Interviewer: The target is a TetR family transcriptional regulator: MPRRIDTEERTEQIASAALRVLERVGLAGLSVRGVAAEAGIAAASLRRAFPTQHALRVYCLELIEERVTARISALDLTGRALVDELLAQLLPLDAERRTELLAQVQLGILSVTDAALRPAAIDLSAAVDRACRSAIEILVHTGELSEDRDPEYEARRLRALLDGVAMHGLWGGNPQGATPAPDILSRHLDELARPEA

The starting binder is a nanobody: QVQLVESGGGLVQAGGSLRLSCAASGYISSVNALGWFRQAPGKEREGVAAMLILANLTLYADSVKGRFTISRDKGKNTVYLQMDSLKPEDTATYYCAAGSYLTLEDDYYQWGQGTQVTVSS

A model of the two together, with the target as the first chain:
Amino acid sequence: MPRRIDTEERTEQIASAALRVLERVGLAGLSVRGVAAEAGIAAASLRRAFPTQHALRVYCLELIEERVTARISALDLTGRALVDELLAQLLPLDAERRTELLAQVQLGILSVTDAALRPAAIDLSAAVDRACRSAIEILVHTGELSEDRDPEYEARRLRALLDGVAMHGLWGGNPQGATPAPDILSRHLDELARPEA
Amino acid sequence: QVQLVESGGGLVQAGGSLRLSCAASGYISSVNALGWFRQAPGKEREGVAAMLILANLTLYADSVKGRFTISRDKGKNTVYLQMDSLKPEDTATYYCAAGSYLTLEDDYYQWGQGTQVTVSS
Repeated sequence: MPRRIDTEERTEQIASAALRVLERVGLAGLSVRGVAAEAGIAAASLRRAFPTQHALRVYCLELIEERVTARISALDLTGRALVDELLAQLLPLDAERRTELLAQVQLGILSVTDAALRPAAIDLSAAVDRACRSAIEILVHTGELSEDRDPEYEARRLRALLDGVAMHGLWGGNPQGATPAPDILSRHLDELARPEA
Repeated sequence: QVQLVESGGGLVQAGGSLRLSCAASGYISSVNALGWFRQAPGKEREGVAAMLILANLTLYADSVKGRFTISRDKGKNTVYLQMDSLKPEDTATYYCAAGSYLTLEDDYYQWGQGTQVTVSS
């Protein structure tokens, strides 16, 4: 007798396979055939859910956003410690976070010449902006942002710094070096408690 | 654009409890904070509780601290307001709101339709 496959089990099977393929080949190498092979299902079956490479790419980006959000939401920290760890979730400090960052960078590049990817690129960028705004809001609440500083400007400045630190971690061939990137962010955050020079 | 739908209002006796729900749908990635506001007849709308979507950072009006708890369902786009030890002065229409900043000020850009809470003495 043919066995009926649970919709939730199939969804998890596809999600896990998509992330494994993404880790191996990046967003640019993602394909329906590759994900179907990884998941152990027929390509025709996957193509019904994801008729185009674009649909599959968007799905993978939604998975990344969900995973990052879940990790941040699960943090049982407060104050400055929460800010430090929240930002660390967006750095390439392990294979998972490196894969997520690489996909984000690739999406940004691809969206320059593929207008169909632009909404997904905007959404993912907005999610990172939200994390930076949350970090600044925590500092405001704890009195660790000087009153003469503009929270909206500081959130944008923090985002730019985070992106730069993340890119340095990516280019260096090692996950986040022991000293430079944490020091740069830590010093910046310490400085926010002081008035602007 | 995000859409907000409140539910869970009703009539309750003083000292009782009630839980409000706010279901968010649509373009949620632009939202950083969700807040609960209330408006009693003849009064200005006031902030009650608010939280960040990404982290457990919450604000409460002094009048509700220790009695009300705002929370979020991590697996769903739903925010709750648990209201314990209710008082007649908590009687109001309660609104869910979405915005960019965590505040109890009326600086939110998207609002639900409201749900009535009535606390009898």

How does it sit?

Designer: Mostly against target helices. Numbering each chain sequentially, CDR1's Tyr27 rests on target Asp123, and Asn32 hydrogen-bonds to target Ser134. In CDR2, Leu52 meets target Ser134 and Glu137, Leu54 meets Thr69, Arg130 and Ala131, and Leu57 meets Ile138 and His141. CDR3's Tyr101 lies against target Glu137 and hydrogen-bonds to Glu152. All structures and outcomes here are computed, with no experimental confirmation.

Interviewer: Would S29D outcompete the starting design?

Designer: No, it is predicted to lose. Binder Ser29 grazes target Glu65, Ala126 and Arg130. Aspartate might be repelled by Glu65, but the variant has no reliable pose to confirm that.

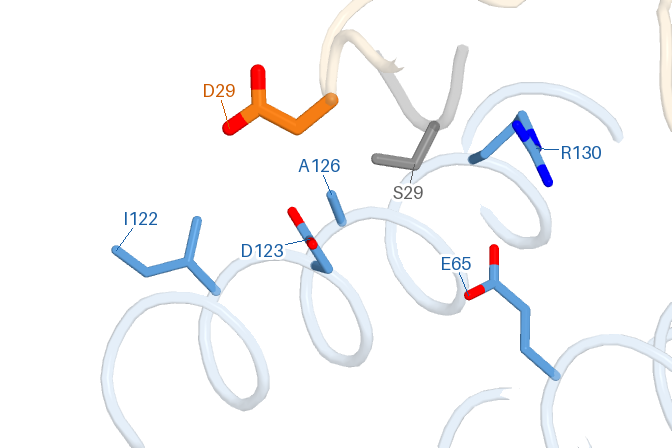
S29D laid onto the earlier pose, with the old side chain gray, the new orange, and target residues including Glu65, Asp123 and Arg130 blue. These views use one predicted model apiece and draw its polar contacts as dashes; the text follows the consensus of the predictions, so the two can differ.

Interviewer: Imagine changing only V31W. How would affinity compare?

Designer: Predicted affinity is lower. Binder Val31 just brushes target Arg130. Tryptophan may be too bulky there, though this design cannot be placed confidently.

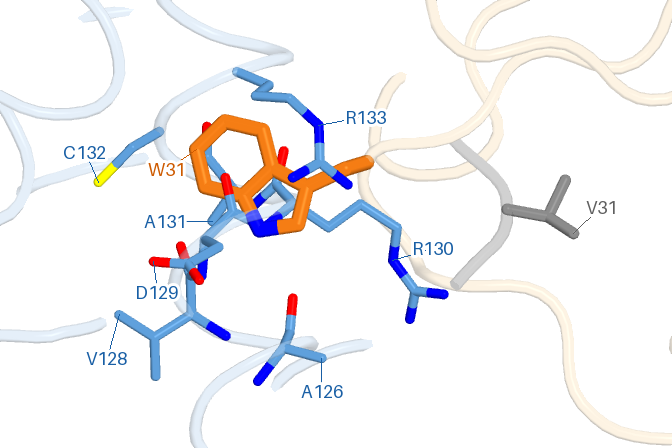
V31W laid onto the earlier pose, near target Ala126, Arg130 and Arg133.

Interviewer: Should A55M bind worse than the running best?

Designer: Yes, worse binding is expected. Binder Ala55 lightly touches target Leu82 and Ile138. Methionine may not fit, but its pose is too uncertain to tell. The starting design stays.

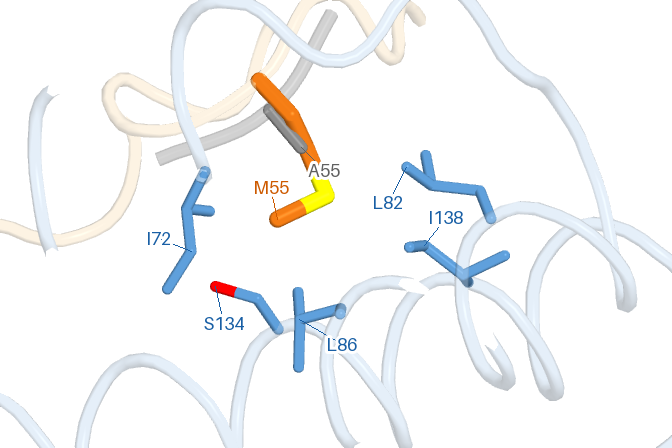
A55M with target Ile72, Leu82, Leu86 and Ile138.

Interviewer: True or false: Y27H would favor binding.

Designer: True, by a large predicted margin, so it carries forward. Where tyrosine leans on target Asp123, histidine hydrogen-bonds to it, and binder Ser29 also settles against Asp123. The smaller polar ring plausibly suits that carboxylate better.

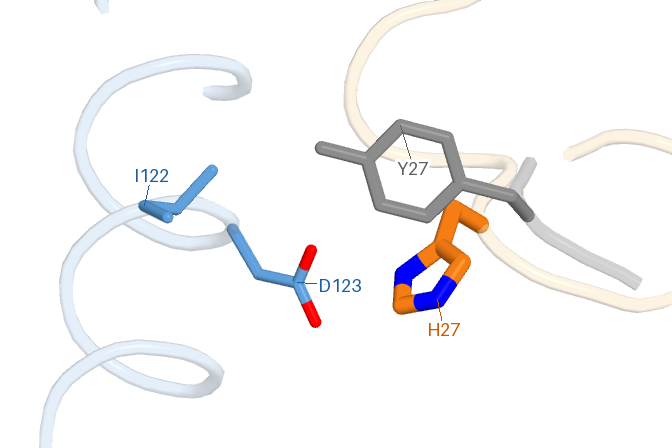
Y27H with target Ile122 and Asp123.

Interviewer: Would S30I outcompete this new running best?

Designer: No, it is expected to lose. Binder Ser30 skims target Ala126 and Arg130. Isoleucine presses against Ala126, but binder Ser29 loses its contact with target Asp123, which may outweigh the gain.

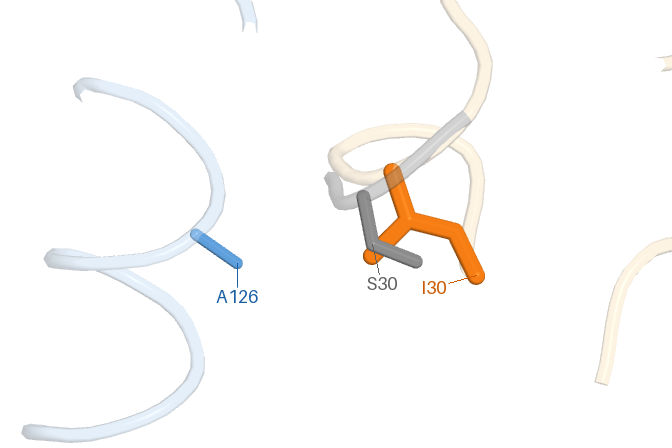
S30I with target Ala126.

Interviewer: Suppose the only difference is L57F. What happens to affinity?

Designer: Modelled affinity rises, and Phe57 is kept. The ring retains leucine's contacts with target Ile138 and His141 and reaches Leu82 and Thr142, probably filling this largely nonpolar patch better. Binder Leu52 and Leu54 gain packing on target Ile138 and Thr69 respectively, and binder Leu102's backbone bonds to His141. The gain comes despite lost hydrogen bonds from binder His27, Ile28 and Ser29 to target Asp123, Arg130 and Glu65.

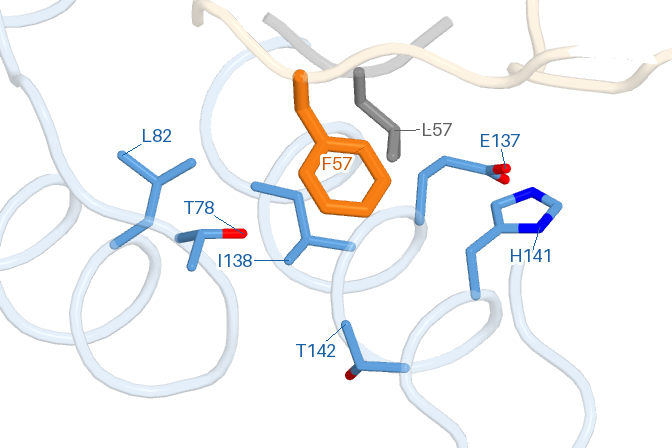
L57F with target Leu82, Ile138, His141 and Thr142.

Interviewer: In deciding what to keep, should we expect F57Y to bind worse?

Designer: Yes, far worse in the prediction. Tyrosine holds target Ile138 and His141 but loses Leu82 and Thr142. Its added hydroxyl is presumably hard to accommodate against that patch.

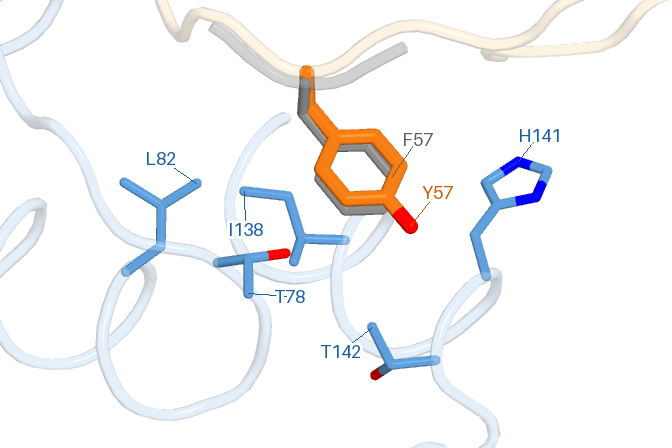
F57Y with target Leu82, Ile138, His141 and Thr142.

Interviewer: True or false: I53Q/F57L would favor binding.

Designer: False; it is predicted to disfavor binding strongly. Binder Ile53 has no steady contact, and glutamine only grazes target Ser73 and Arg130. Leu57 gives up target Leu82 and Thr142 while, among other shifts, binder Leu54 trades target Thr69 and Ile72 for Arg130. Losing the ring probably contributes, but this design cannot separate the substitutions.

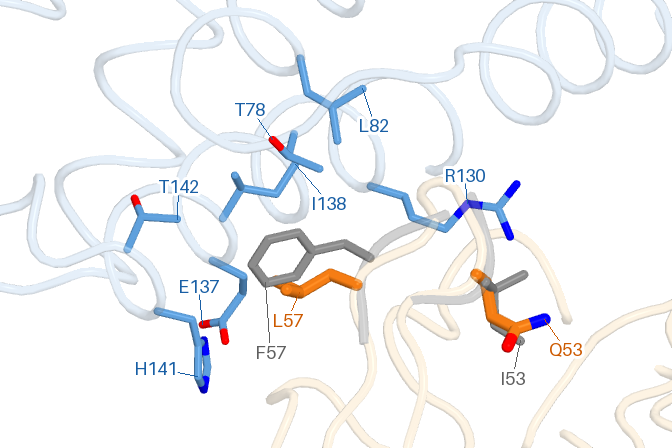
I53Q/F57L with target Leu82, Arg130, Ile138 and His141.

Interviewer: Would N32K outcompete the running best?

Designer: No, it is predicted to lose heavily. The asparagine that bonds to target Ser134 is gone, and no dependable pose emerges. Repulsion between lysine and target Arg130 and Arg133 is one possible cause.

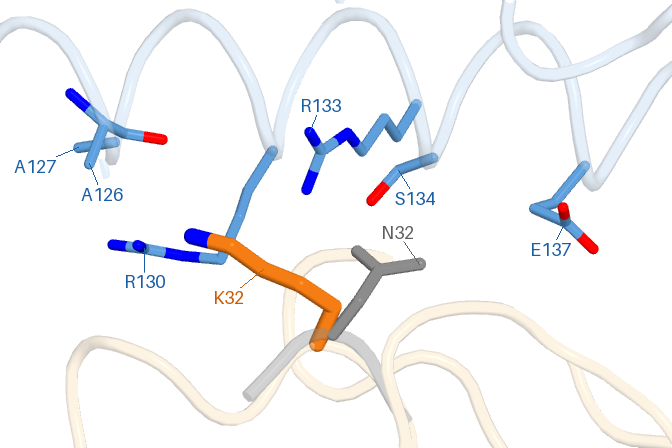
N32K laid onto the earlier pose, near target Arg130, Arg133 and Ser134.

Interviewer: Picture a version with L59M/Y101F. How would its affinity compare?

Designer: Computed affinity is much lower. Binder Met59 lies against target His141 just as leucine does. Phe101 loses tyrosine's hydrogen bond and packing with target Glu152, and merely brushes Arg133 and Glu137. Either substitution could be responsible.

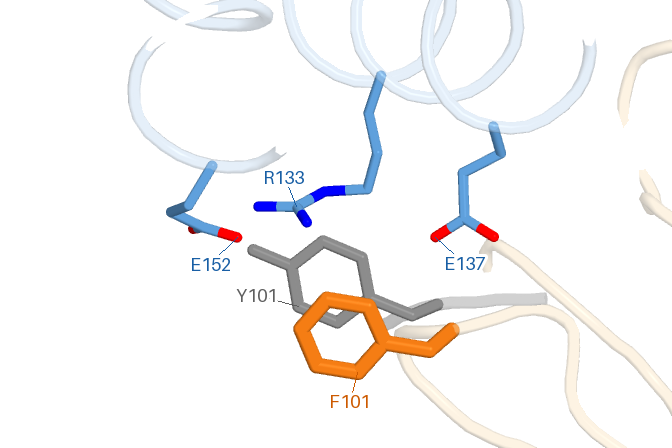
Y101F with target Arg133, Glu137 and Glu152.

Interviewer: Should L54V/Y101T bind worse?

Designer: No, predicted binding is about the same, so the running best stands. Binder Val54 keeps target Ile72 and Ala131 and swaps Thr69 for Arg130. Thr101 also loses the bond to target Glu152, which suggests that bond is dispensable. That casts suspicion on Met59 in the previous design, without proving anything.

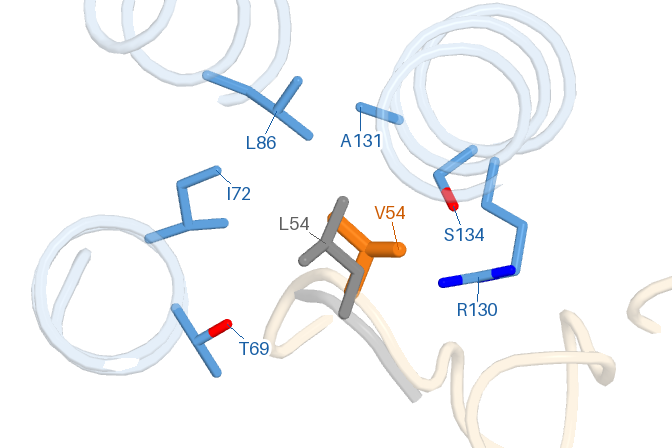
L54V with target Thr69, Ile72, Arg130 and Ala131.

Interviewer: True or false: N32F/S100D would favor binding.

Designer: True, according to the prediction, and both carry forward. Binder Phe32 replaces a hydrogen bond to target Ser134 with packing across Arg133, Ser134 and Glu137. Binder Ser100 has no steady partner, whereas Asp100 makes a backbone hydrogen bond to Arg133, and its negative charge may complement that arginine. Neither can be credited alone.

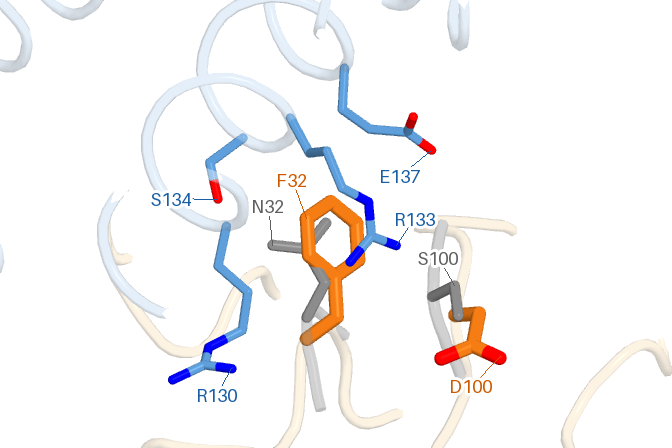
N32F/S100D with target Arg130, Arg133, Ser134 and Glu137.

Interviewer: Would L54F outcompete that design?

Designer: No, it is expected to lose. Like valine, phenylalanine keeps target Ile72 and Ala131 and exchanges Thr69 for Arg130, so the contacts alone don't explain the drop. The ring may simply be too large.

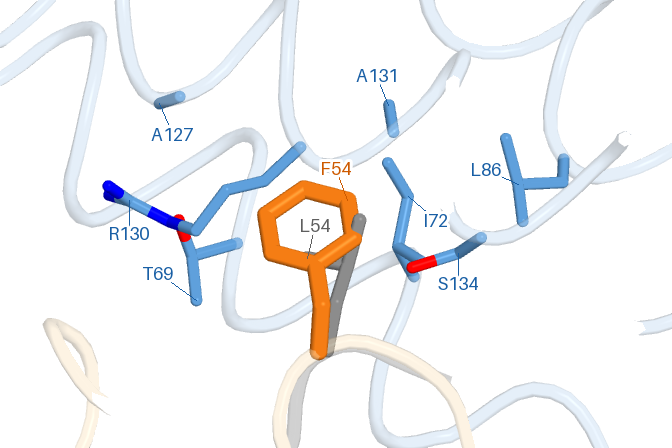
L54F with target Thr69, Ile72, Arg130 and Ala131.

Interviewer: Imagine F32K/L59I instead. Where would affinity land?

Designer: Far lower, as modelled. Binder Lys32 leaves phenylalanine's partners for target Arg130, while Ile59 still meets target His141. Binder Asp100 loses its bond to target Arg133 and Leu102 its packing on Glu137, though binder Ala55 gains target Leu82. The N32K result makes lysine a likely culprit, but Ile59 may contribute.

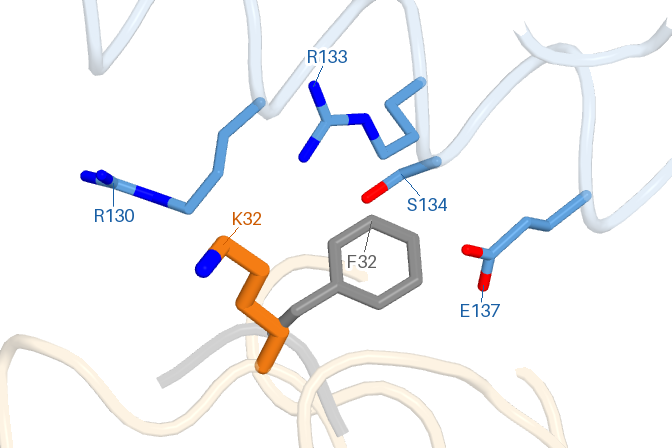
F32K with target Arg130, Arg133, Ser134 and Glu137.

Interviewer: Should F57L on its own bind worse than the running best?

Designer: Yes, weaker binding is predicted. Leucine keeps target Ile138 and His141, and both it and binder Leu52 pick up target Glu137. That apparently fails to repay the loss of target Leu82 and Thr142.

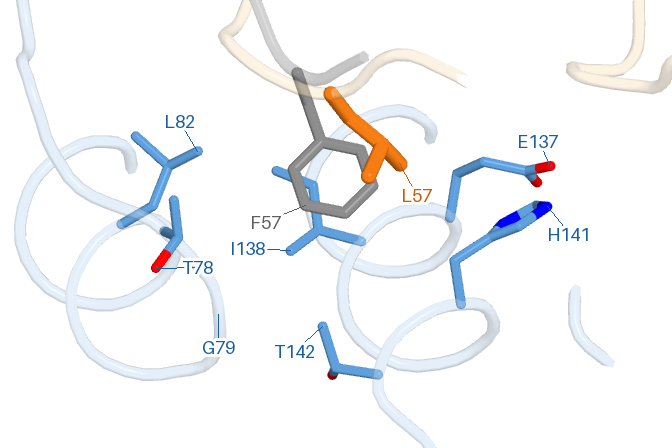
F57L with target Leu82, Glu137, Ile138, His141 and Thr142.

Interviewer: True or false: Y101K would favor binding.

Designer: False; predicted binding is essentially unaffected, and tyrosine stays. Lysine drops the hydrogen bond to target Glu152 and only skims Glu137, again suggesting that the bond adds little.

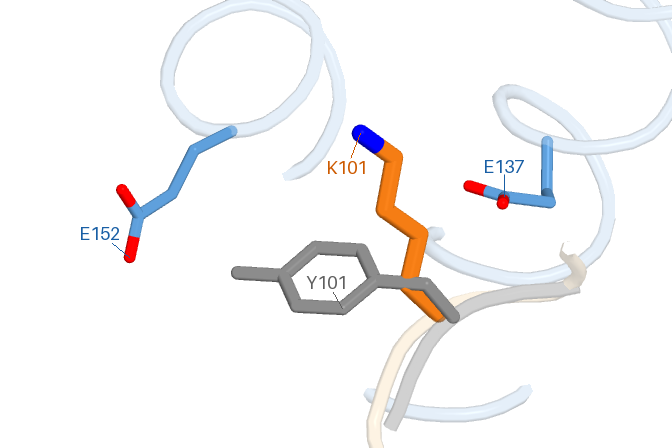
Y101K with target Glu137 and Glu152.

Interviewer: Which design is best overall?

Designer: Y27H/N32F/L57F/S100D, which has a confidently modelled interface and is predicted to bind far better than the start: QVQLVESGGGLVQAGGSLRLSCAASGHISSVFALGWFRQAPGKEREGVAAMLILANFTLYADSVKGRFTISRDKGKNTVYLQMDSLKPEDTATYYCAAGDYLTLEDDYYQWGQGTQVTVSS

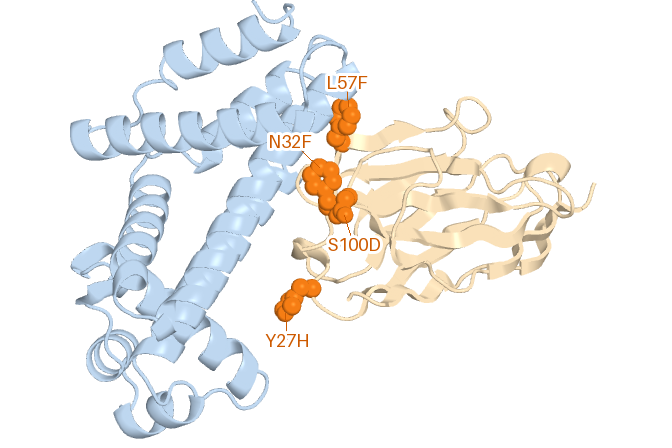
The final complex, with the target pale blue, the binder pale orange and the side chains of Y27H/N32F/L57F/S100D as orange spheres.

Interviewer: So what does this target want from a binder?

Designer: The predictions favor well-fitted nonpolar side chains along its helices. The clearest case is binder Phe57, spanning target Leu82, Ile138, His141 and Thr142. Binder leucines support it: Leu52 on Ser134 and Ile138, Leu54 on Thr69, Ile72 and Ala131, Leu59 on His141, and Leu102 on Glu137 and His141. The backbones of binder Ser29 and Leu102 add hydrogen bonds.

They also favor binder Phe32 and Asp100 as a pair around target Arg133, and histidine over tyrosine at binder position 27, although its bond to Asp123 does not persist. Position 101 looks more tolerant.

In the binder, they argue against tyrosine or leucine at 57, lysine at 32, aspartate at 29, and the bulkier replacements at 30, 31, 54 and 55. Keeping Leu59 looks prudent, though its replacements appear only alongside other substitutions.